# Designing a minibinder against a restriction endonuclease S subunit

The target is subunit S of a bacterial restriction endonuclease, or possibly one domain of it.

Target sequence: MGSLFSFSKGDVDVQNKHIDGKGEFFVNSGVTNRGIKGKTDYPAKIFPAGTITIDFFGNAFYRNYRYKLATHNHVFSLTGECLKNDSIGPYLIGAMAYLPKKYAFSNMATVPSLEREEIMLPTQEDGTIDFDLMTRFITAIEKLVIEDVVDWADKKIAATKQVTNIE

Starting binder, 74 residues: EINLLPFLLNILEELADQIKNPEVRKEIKKKIFKLLKKMYKNAGGDPKELKPKVLKKLERLVGQDFSFKNKKIR

The two are predicted to dock like this:
């Protein structure tokens, strides 16, 4: 993955006592709540939205919000030009689904090991990555399962506002 | 070979988690689980049959054909 992404690490050892519900999301390792341990205003590097985090167990999440990141090589932040398209991140999370089967406490992921990882992506005839196909695939999945539920919920919310007449 | 079920599950959970409204997010996750379970049963528990059925359904929804030529990308 070293050709697609630049890897970054947390800079400050944020402790549990600093997680007070104020400031930015604090991200560590693990799957519970997508690795979010809470919010902290304790001074630390703020990572941008539109990035991926991968922890040392191989759990990958797309971050559409700003966050502070744990240290001690527990979790890494990935930036890349391809992530400017909002549909590419979710596709990549699918393509990274094999990582937690490969990495564990006995074989934890590192920046060098993740840079060497090869992920299966669709390619054009010239061998370049087919980002348009990835975008069309994610858009189709959104239509399949998400848009109908969102439309139903929006109509339910609008109907509730009409009945209650409350701001 | 890509295991299609973890691939789709990670995508679907990721897209659902982008939904800010917690009630909508919960309903989407319920529908995702039911959809995947039904698709897997309809494929007879055969991963080879799951991919063609999912792709055919997606093609109908968007009116476009999908042709994947996958390579390992570092």
């Amino acid at each position: 993955m070293g050709s697609l992404f630049s890897f970054s690490k947390g800079d400050v050892d944020v402790q549990n006592k600093h997680i007070d519900g104020k400031g930015e999301f604090f991200v560590n390792s693990g799957v519970t709540n997508r690795g979010i341990k809470g919010k902290t205003d304790y001074p630390a590097k703020i990572f941008p939205a539109g990035t991926i985090t991968i922890d040392f167990f191989g759990n990958a999440f797309y971050r559409n919000y700003r966050y502070k990141l744990a240290t001690h090589n527990h979790v890494f932040s990935l930036t890349g030009e391809c992530l400017k398209n909002d549909s590419i991140g979710p596709y990549l999370i699918g393509a990274m689904a094999y990582l937690p089967k490969k990495y564990a406490f006995s074989n934890m992921a590192t920046v060098p090991s993740l840079e060497r990882e090869e992920i299966m992506l669709p390619t054009q005839e010239d061998g370049t990555i087919d980002f348009d196909l990835m975008t069309r695939f994610i858009t189709a999945i959104e239509k399949l399962v998400i848009e109908d539920v969102v439309d139903w919920a929006d109509k339910k919310i609008a109907a509730t506002k009409q009945v209650t007449n409350i701001e | 070979e890509i295991n299609l079920l973890p691939f789709l599950l990670n995508i679907l959970e990721e897209l659902a988690d982008q939904i800010k409204n917690p009630e909508v997010r919960k309903e989407i996750k319920k529908k995702i689980f039911k959809l995947l379970k039904k698709m897997y049963k309809n494929a007879g528990g055969d991963p080879k049959e799951l991919k063609p059925k999912v792709l055919k359904k997606l093609e109908r929804l968007v009116g476009q054909d999908f042709s994947f030529k996958n390579k390992k990308i570092r």

The site combines a largely hydrophobic helical surface, including target Y91, F137, I141 and L144, with a strand at I119 to L121. The binder presents three helices and a tail containing a short strand, and all replacements are made in the binder. Every structure and every verdict on binding here comes from prediction, not measurement.

## The helical surface and its surroundings

Problem: How does the starting design respond to I11A, L58M and N70K together?

Solution: The variant ranks far lower. Originally, I11 touches target Y91, G94, I138 and I141, L58 touches target F137, A140, I141 and L144, and N70 meets target L121. No reliable pose emerges afterward, so the cause cannot be located. The start remains the running best.

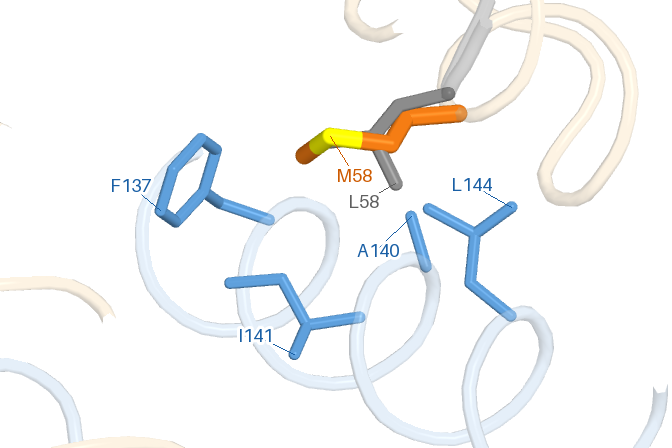
L58M beside target F137, A140, I141 and L144, with the old side chain gray, the new one orange and target residues blue. Each close-up shows one of several predicted models, with close polar atoms joined by dashes; the description keeps to bonds found in a majority of the models.

Problem: What do E14S in helix 1 and N42E in helix 2 do?

Solution: The pair outperforms the start in silico and becomes the running best. Serine gives up E14's salt bridge to target R34 and hydrogen bond to the target Y62 backbone, but still touches target P90 and I93. Position 42 has no steady contact either way. A small side chain may suit this nonpolar spot better than a charged one, though neither replacement is tested alone.

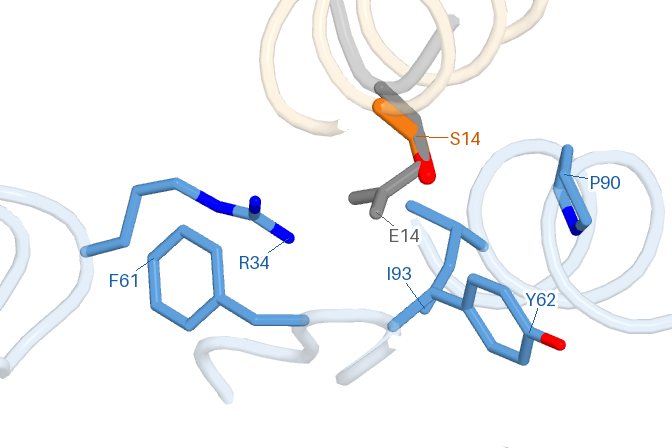
E14S near target R34, Y62, P90 and I93.

Problem: How does I11S, in helix 1, fare alone?

Solution: It ranks higher and is carried forward. Isoleucine's hydrophobic packing gives way to hydrogen bonds with the backbone of target P90 and G94. Binder L8, L12 and L15 gain contacts with target I141, V145 and I138, respectively, while N10 loses a hydrogen bond. The small polar residue may let the helix settle differently.

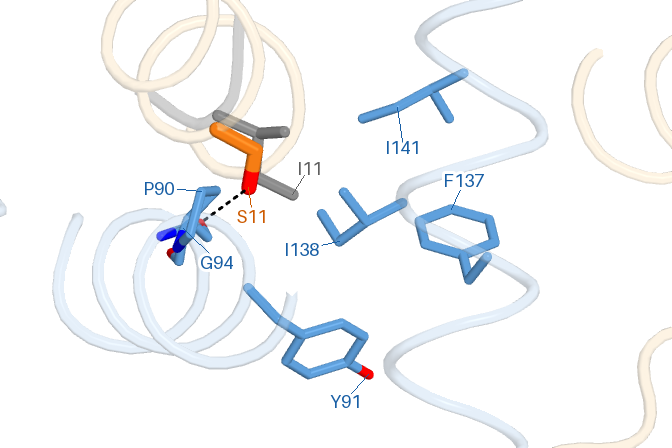
I11S among target P90, Y91, G94, I138 and I141.

Problem: What happens with L58M in helix 3 and K71I in the strand?

Solution: The calculation strongly disfavors them, and both are dropped. Methionine keeps most of leucine's partners but misses target L144. I71 retains the backbone hydrogen bond to target L121, while binder R74 loses one to target G2. Either replacement could contribute.

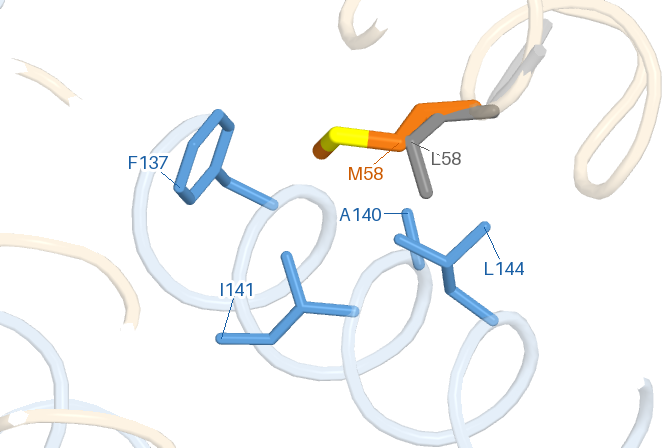
L58M against target F137, A140, I141 and L144.

## The strand and the interface edges

Problem: How do I28V in helix 2, V62T in helix 3 and I73L in the strand fare together?

Solution: This is a better predicted binder and the new running best. V28 loses a marginal contact with target V149, and T62 meets target A140 as valine did. L73 keeps its backbone bond to target I119 and packing with target L121 and I129, but leaves target L4, which gains a backbone bond with binder R74. Other contacts disappear, including S11's bond to target P90, so the improvement has no obvious source.

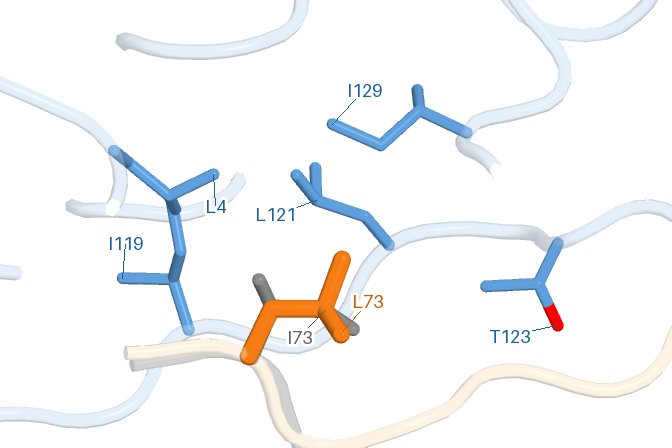
I73L near target L4, I119, L121 and I129.

Problem: What does the reversal L73I do?

Solution: The rank barely moves, and leucine stays. Isoleucine trades target I129 for L4 and keeps the backbone bond. Both hydrophobic residues appear to fit, suggesting that the preceding gain owes more to I28V or V62T.

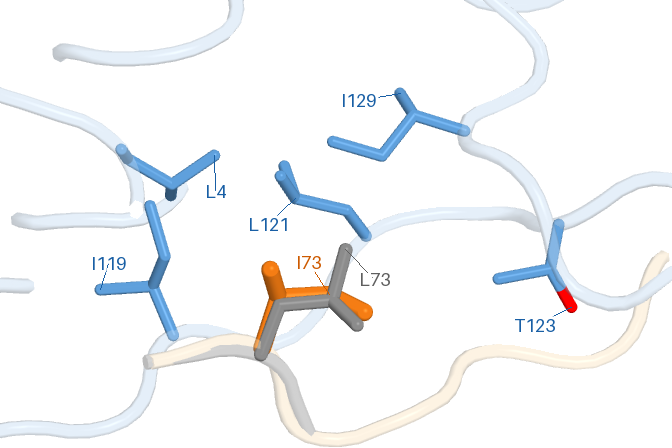
L73I near target L4, I119, L121 and I129.

Problem: What is the effect of Q18M in helix 1?

Solution: Predicted binding is about the same, so Q18 stays. Its hydrogen bond to the target D86 backbone is exchanged for packing against target Y62, N64, D86 and P90, apparently an even trade.

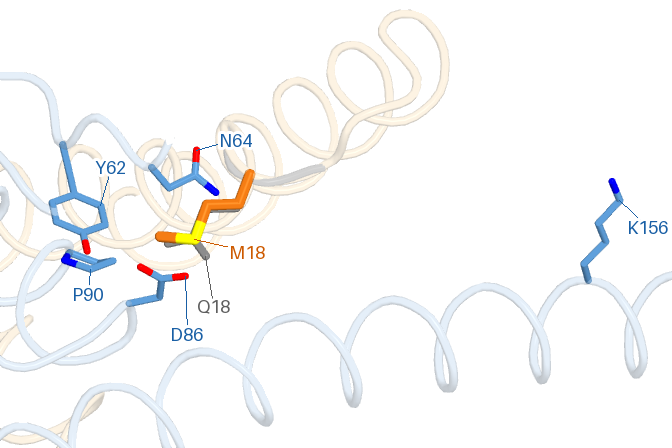
Q18M beside target Y62, N64, D86 and P90.

Problem: How does I2F, near the binder's N-terminus, compare?

Solution: It ranks level with the running best and is not kept. Neither side chain touches the target consistently, so the ring seems to have nothing to grip. Binder R74 gains a salt bridge to target E118 without evident benefit.

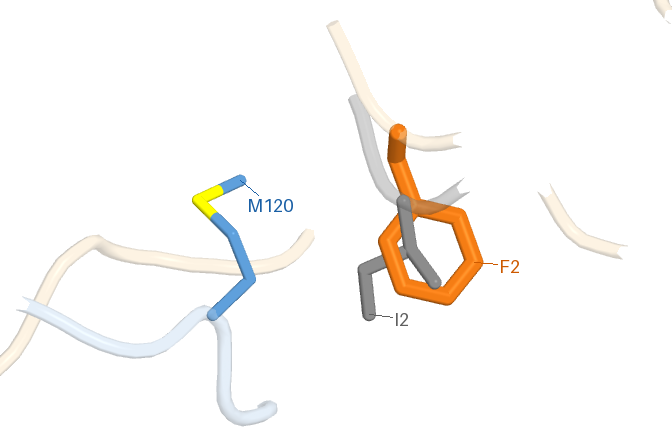
I2F near target M120.

Problem: What follows from I32T in helix 2, R60K in helix 3 and the terminal R74G?

Solution: The variant underperforms in silico and is discarded. The more polar T32 only grazes target V145, where isoleucine packed, and position 60 has no stable partner before or after. G74 keeps backbone bonds to target M1, G2 and S3 but loses target L4 and R116. Weaker packing at 32 is a plausible, unisolated cause.

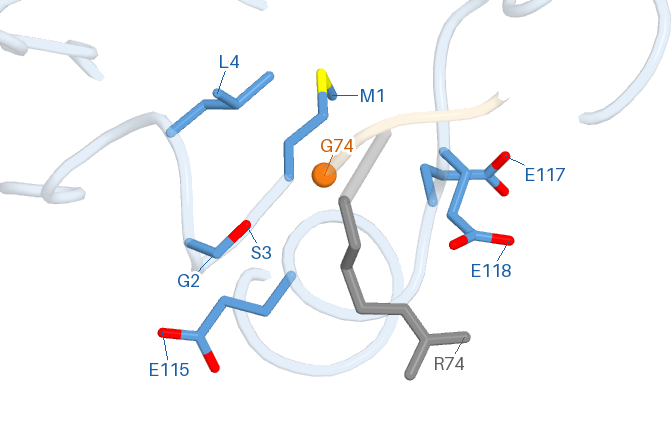
R74G beside target M1, G2, S3 and L4.

Problem: What does K71I do by itself?

Solution: It is expected to be a weaker binder, so lysine stays. K71 bonds to the target L121 backbone and rests on target T123, whereas I71 has no steady contact here. Since isoleucine preserved both interactions when paired with L58M, their loss is at best a partial explanation.

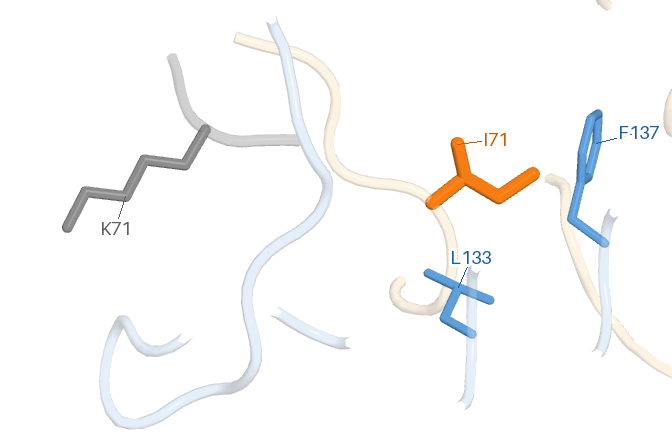
K71I with target L133 and F137, the old binder laid onto the new pose.

## Helix 1 and the tail

Problem: How does the design take L15G in helix 1 with K20E in the following loop?

Solution: It ranks much lower, and neither is kept. L15 packs against target P90, I138 and E142, but glycine merely brushes target N64. Position 20 stays clear of the target. Glycine probably removes an anchor and loosens the helix, although K20E may contribute.

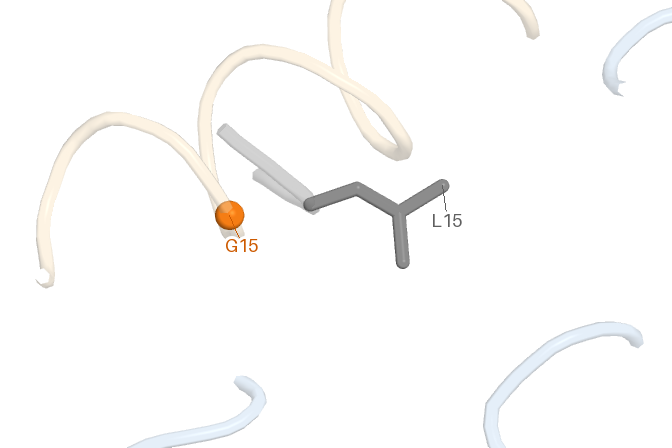
L15G with the old binder laid onto the new pose and no target residue near enough to draw.

Problem: What about L15I with R74G?

Solution: The calculation has no clear preference, and the running best stands. Isoleucine reaches the same target residues as leucine, while G74 again holds the backbone of target M1, G2 and S3. Arginine's side chain looks dispensable, pointing toward I32T or R60K in the earlier triple replacement.

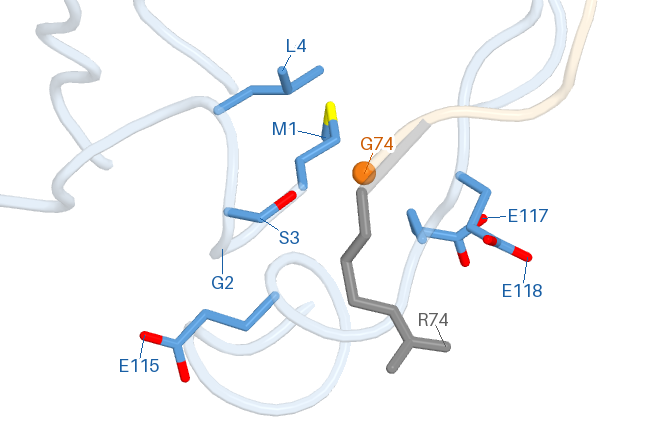
R74G next to target M1, G2, S3 and L4.

Problem: How does K72Y fare in the strand?

Solution: Tyrosine makes a poorer predicted binder and is dropped. It keeps lysine's packing on target E118 and M120 and adds target I119, but binder Q18, F68 and R74 each lose a contact. Lysine's flexibility and positive charge may better suit a neighbor like target E118.

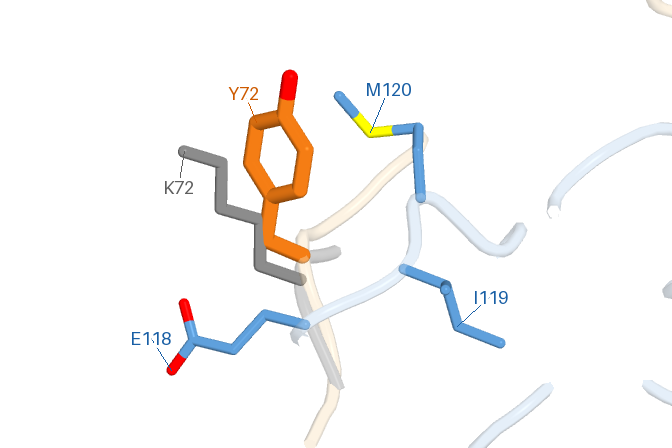
K72Y against target E118, I119 and M120.

Problem: What results from F66W, in the loop before the strand, plus K71I?

Solution: The pair is disfavored by the calculation and set aside. Tryptophan covers target L133, R136, F137 and A140, as phenylalanine does, and I71 keeps lysine's contacts. K71I ranks lower even alone, so the larger ring need not be responsible.

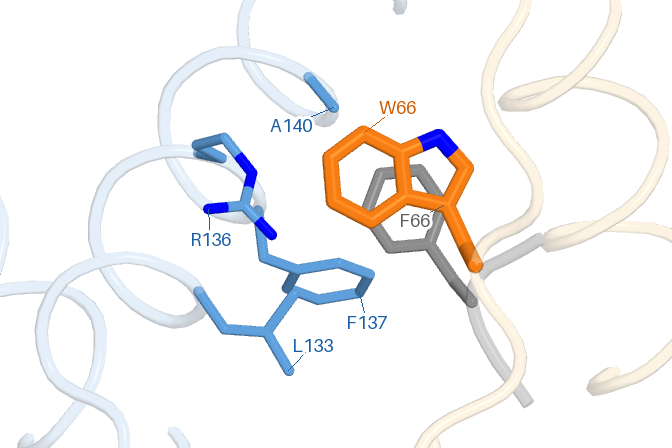
F66W against target L133, R136, F137 and A140.

Problem: How do F66V, N70V and K71I compare with the running best?

Solution: They underperform by a wide margin in silico, and none is kept. V66 no longer reaches target L133 or A140, while positions 70 and 71 keep their partners. The drop exceeds that of K71I alone, suggesting that valine is too small at 66, though N70V could also matter.

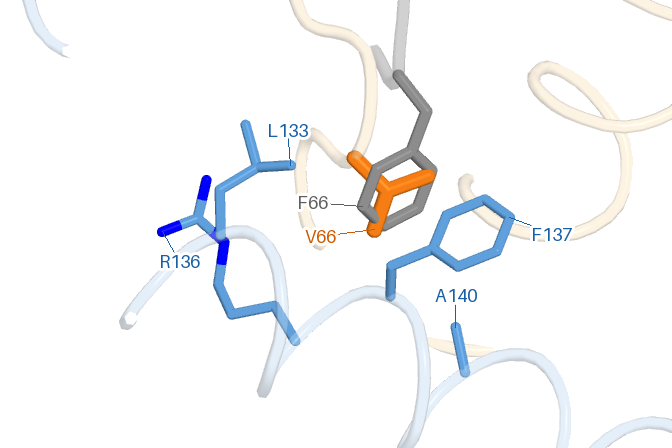
F66V near target L133, R136, F137 and A140.

Problem: What do L4Y, F7W and L8V do at the start of helix 1?

Solution: A far weaker binder is expected, and the running best is unchanged. Beforehand, binder L4 grazes target F137, F7 nestles among target Y91, G94, A95 and F137, and L8 meets target I141. The variant has no dependable pose. Tryptophan may crowd this surface, but that is only an inference.

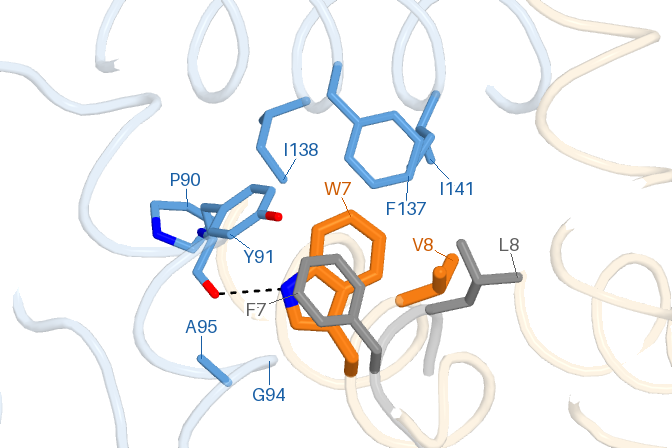
F7W and L8V near target Y91, G94, A95, F137 and I141.

Problem: How does Q18M fare alongside N70K?

Solution: The rank is essentially unchanged, and neither is adopted. M18 again swaps a hydrogen bond for packing, and K70 adds target P122 to asparagine's partners, target M120 and L121. Lysine seems tolerated here.

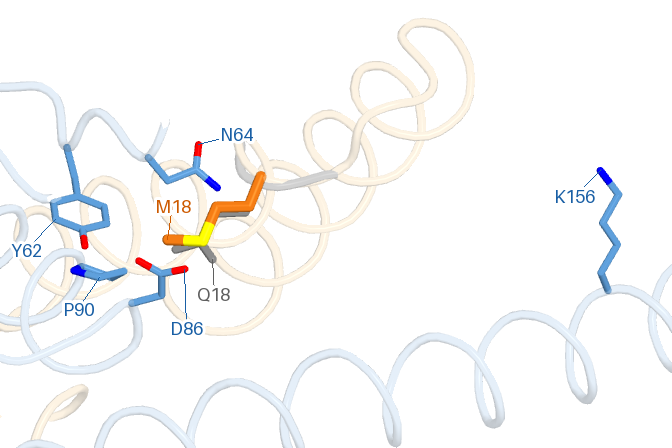
Q18M near target Y62, N64, D86 and P90.

Problem: What comes of A16I in helix 1 with K72G in the strand?

Solution: This variant ranks far lower and is discarded. Position 16 has no steady target contact in either form, while G72 loses lysine's packing on target E118 and M120. Glycine may also make the strand too flexible, but A16I cannot be excluded.

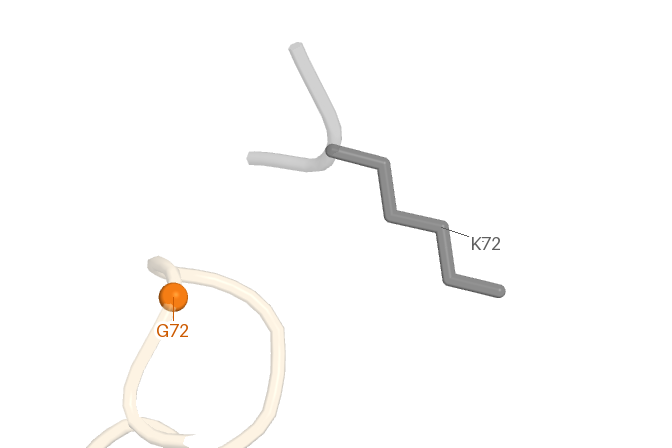
K72G with the old binder laid onto the new pose and no target residue within drawing range.

## The whole interface

The overall best carries I11S, E14S, I28V, N42E, V62T and I73L. It ranks far higher than the start and has a confidently predicted interface.

Its sequence: EINLLPFLLNSLESLADQIKNPEVRKEVKKKIFKLLKKMYKEAGGDPKELKPKVLKKLERLTGQDFSFKNKKLR

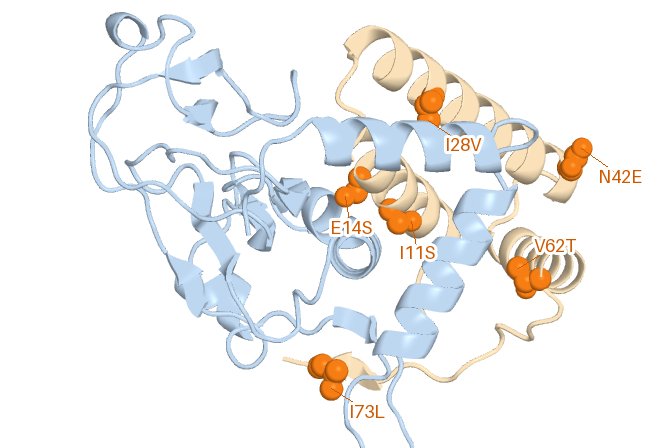
The whole final complex, with the target pale blue, the binder pale orange and side chains that differ from the start as orange spheres.

The predictions favor hydrophobic coverage of the target's helices by binder F7, L8, L12, I32, L35, L58, F66 and F68, with leucine or isoleucine at 15. Serine is favored at 11, although its hydrogen bonds do not persist in the best model, and serine at 14 belongs to a favored pair. At the rim, binder D17 and Q64 meet target R34 and R136.

Binder positions 71, 73 and 74 supply backbone bonds to the target's strand and N-terminus. Here the predictions favor lysine at 71 and 72 and accept leucine or isoleucine at 73. They argue against K71I and K72Y and, less certainly because other replacements came along, against glycine at 15 or 72, threonine at 32, methionine at 58, valine at 66 and tryptophan at 7.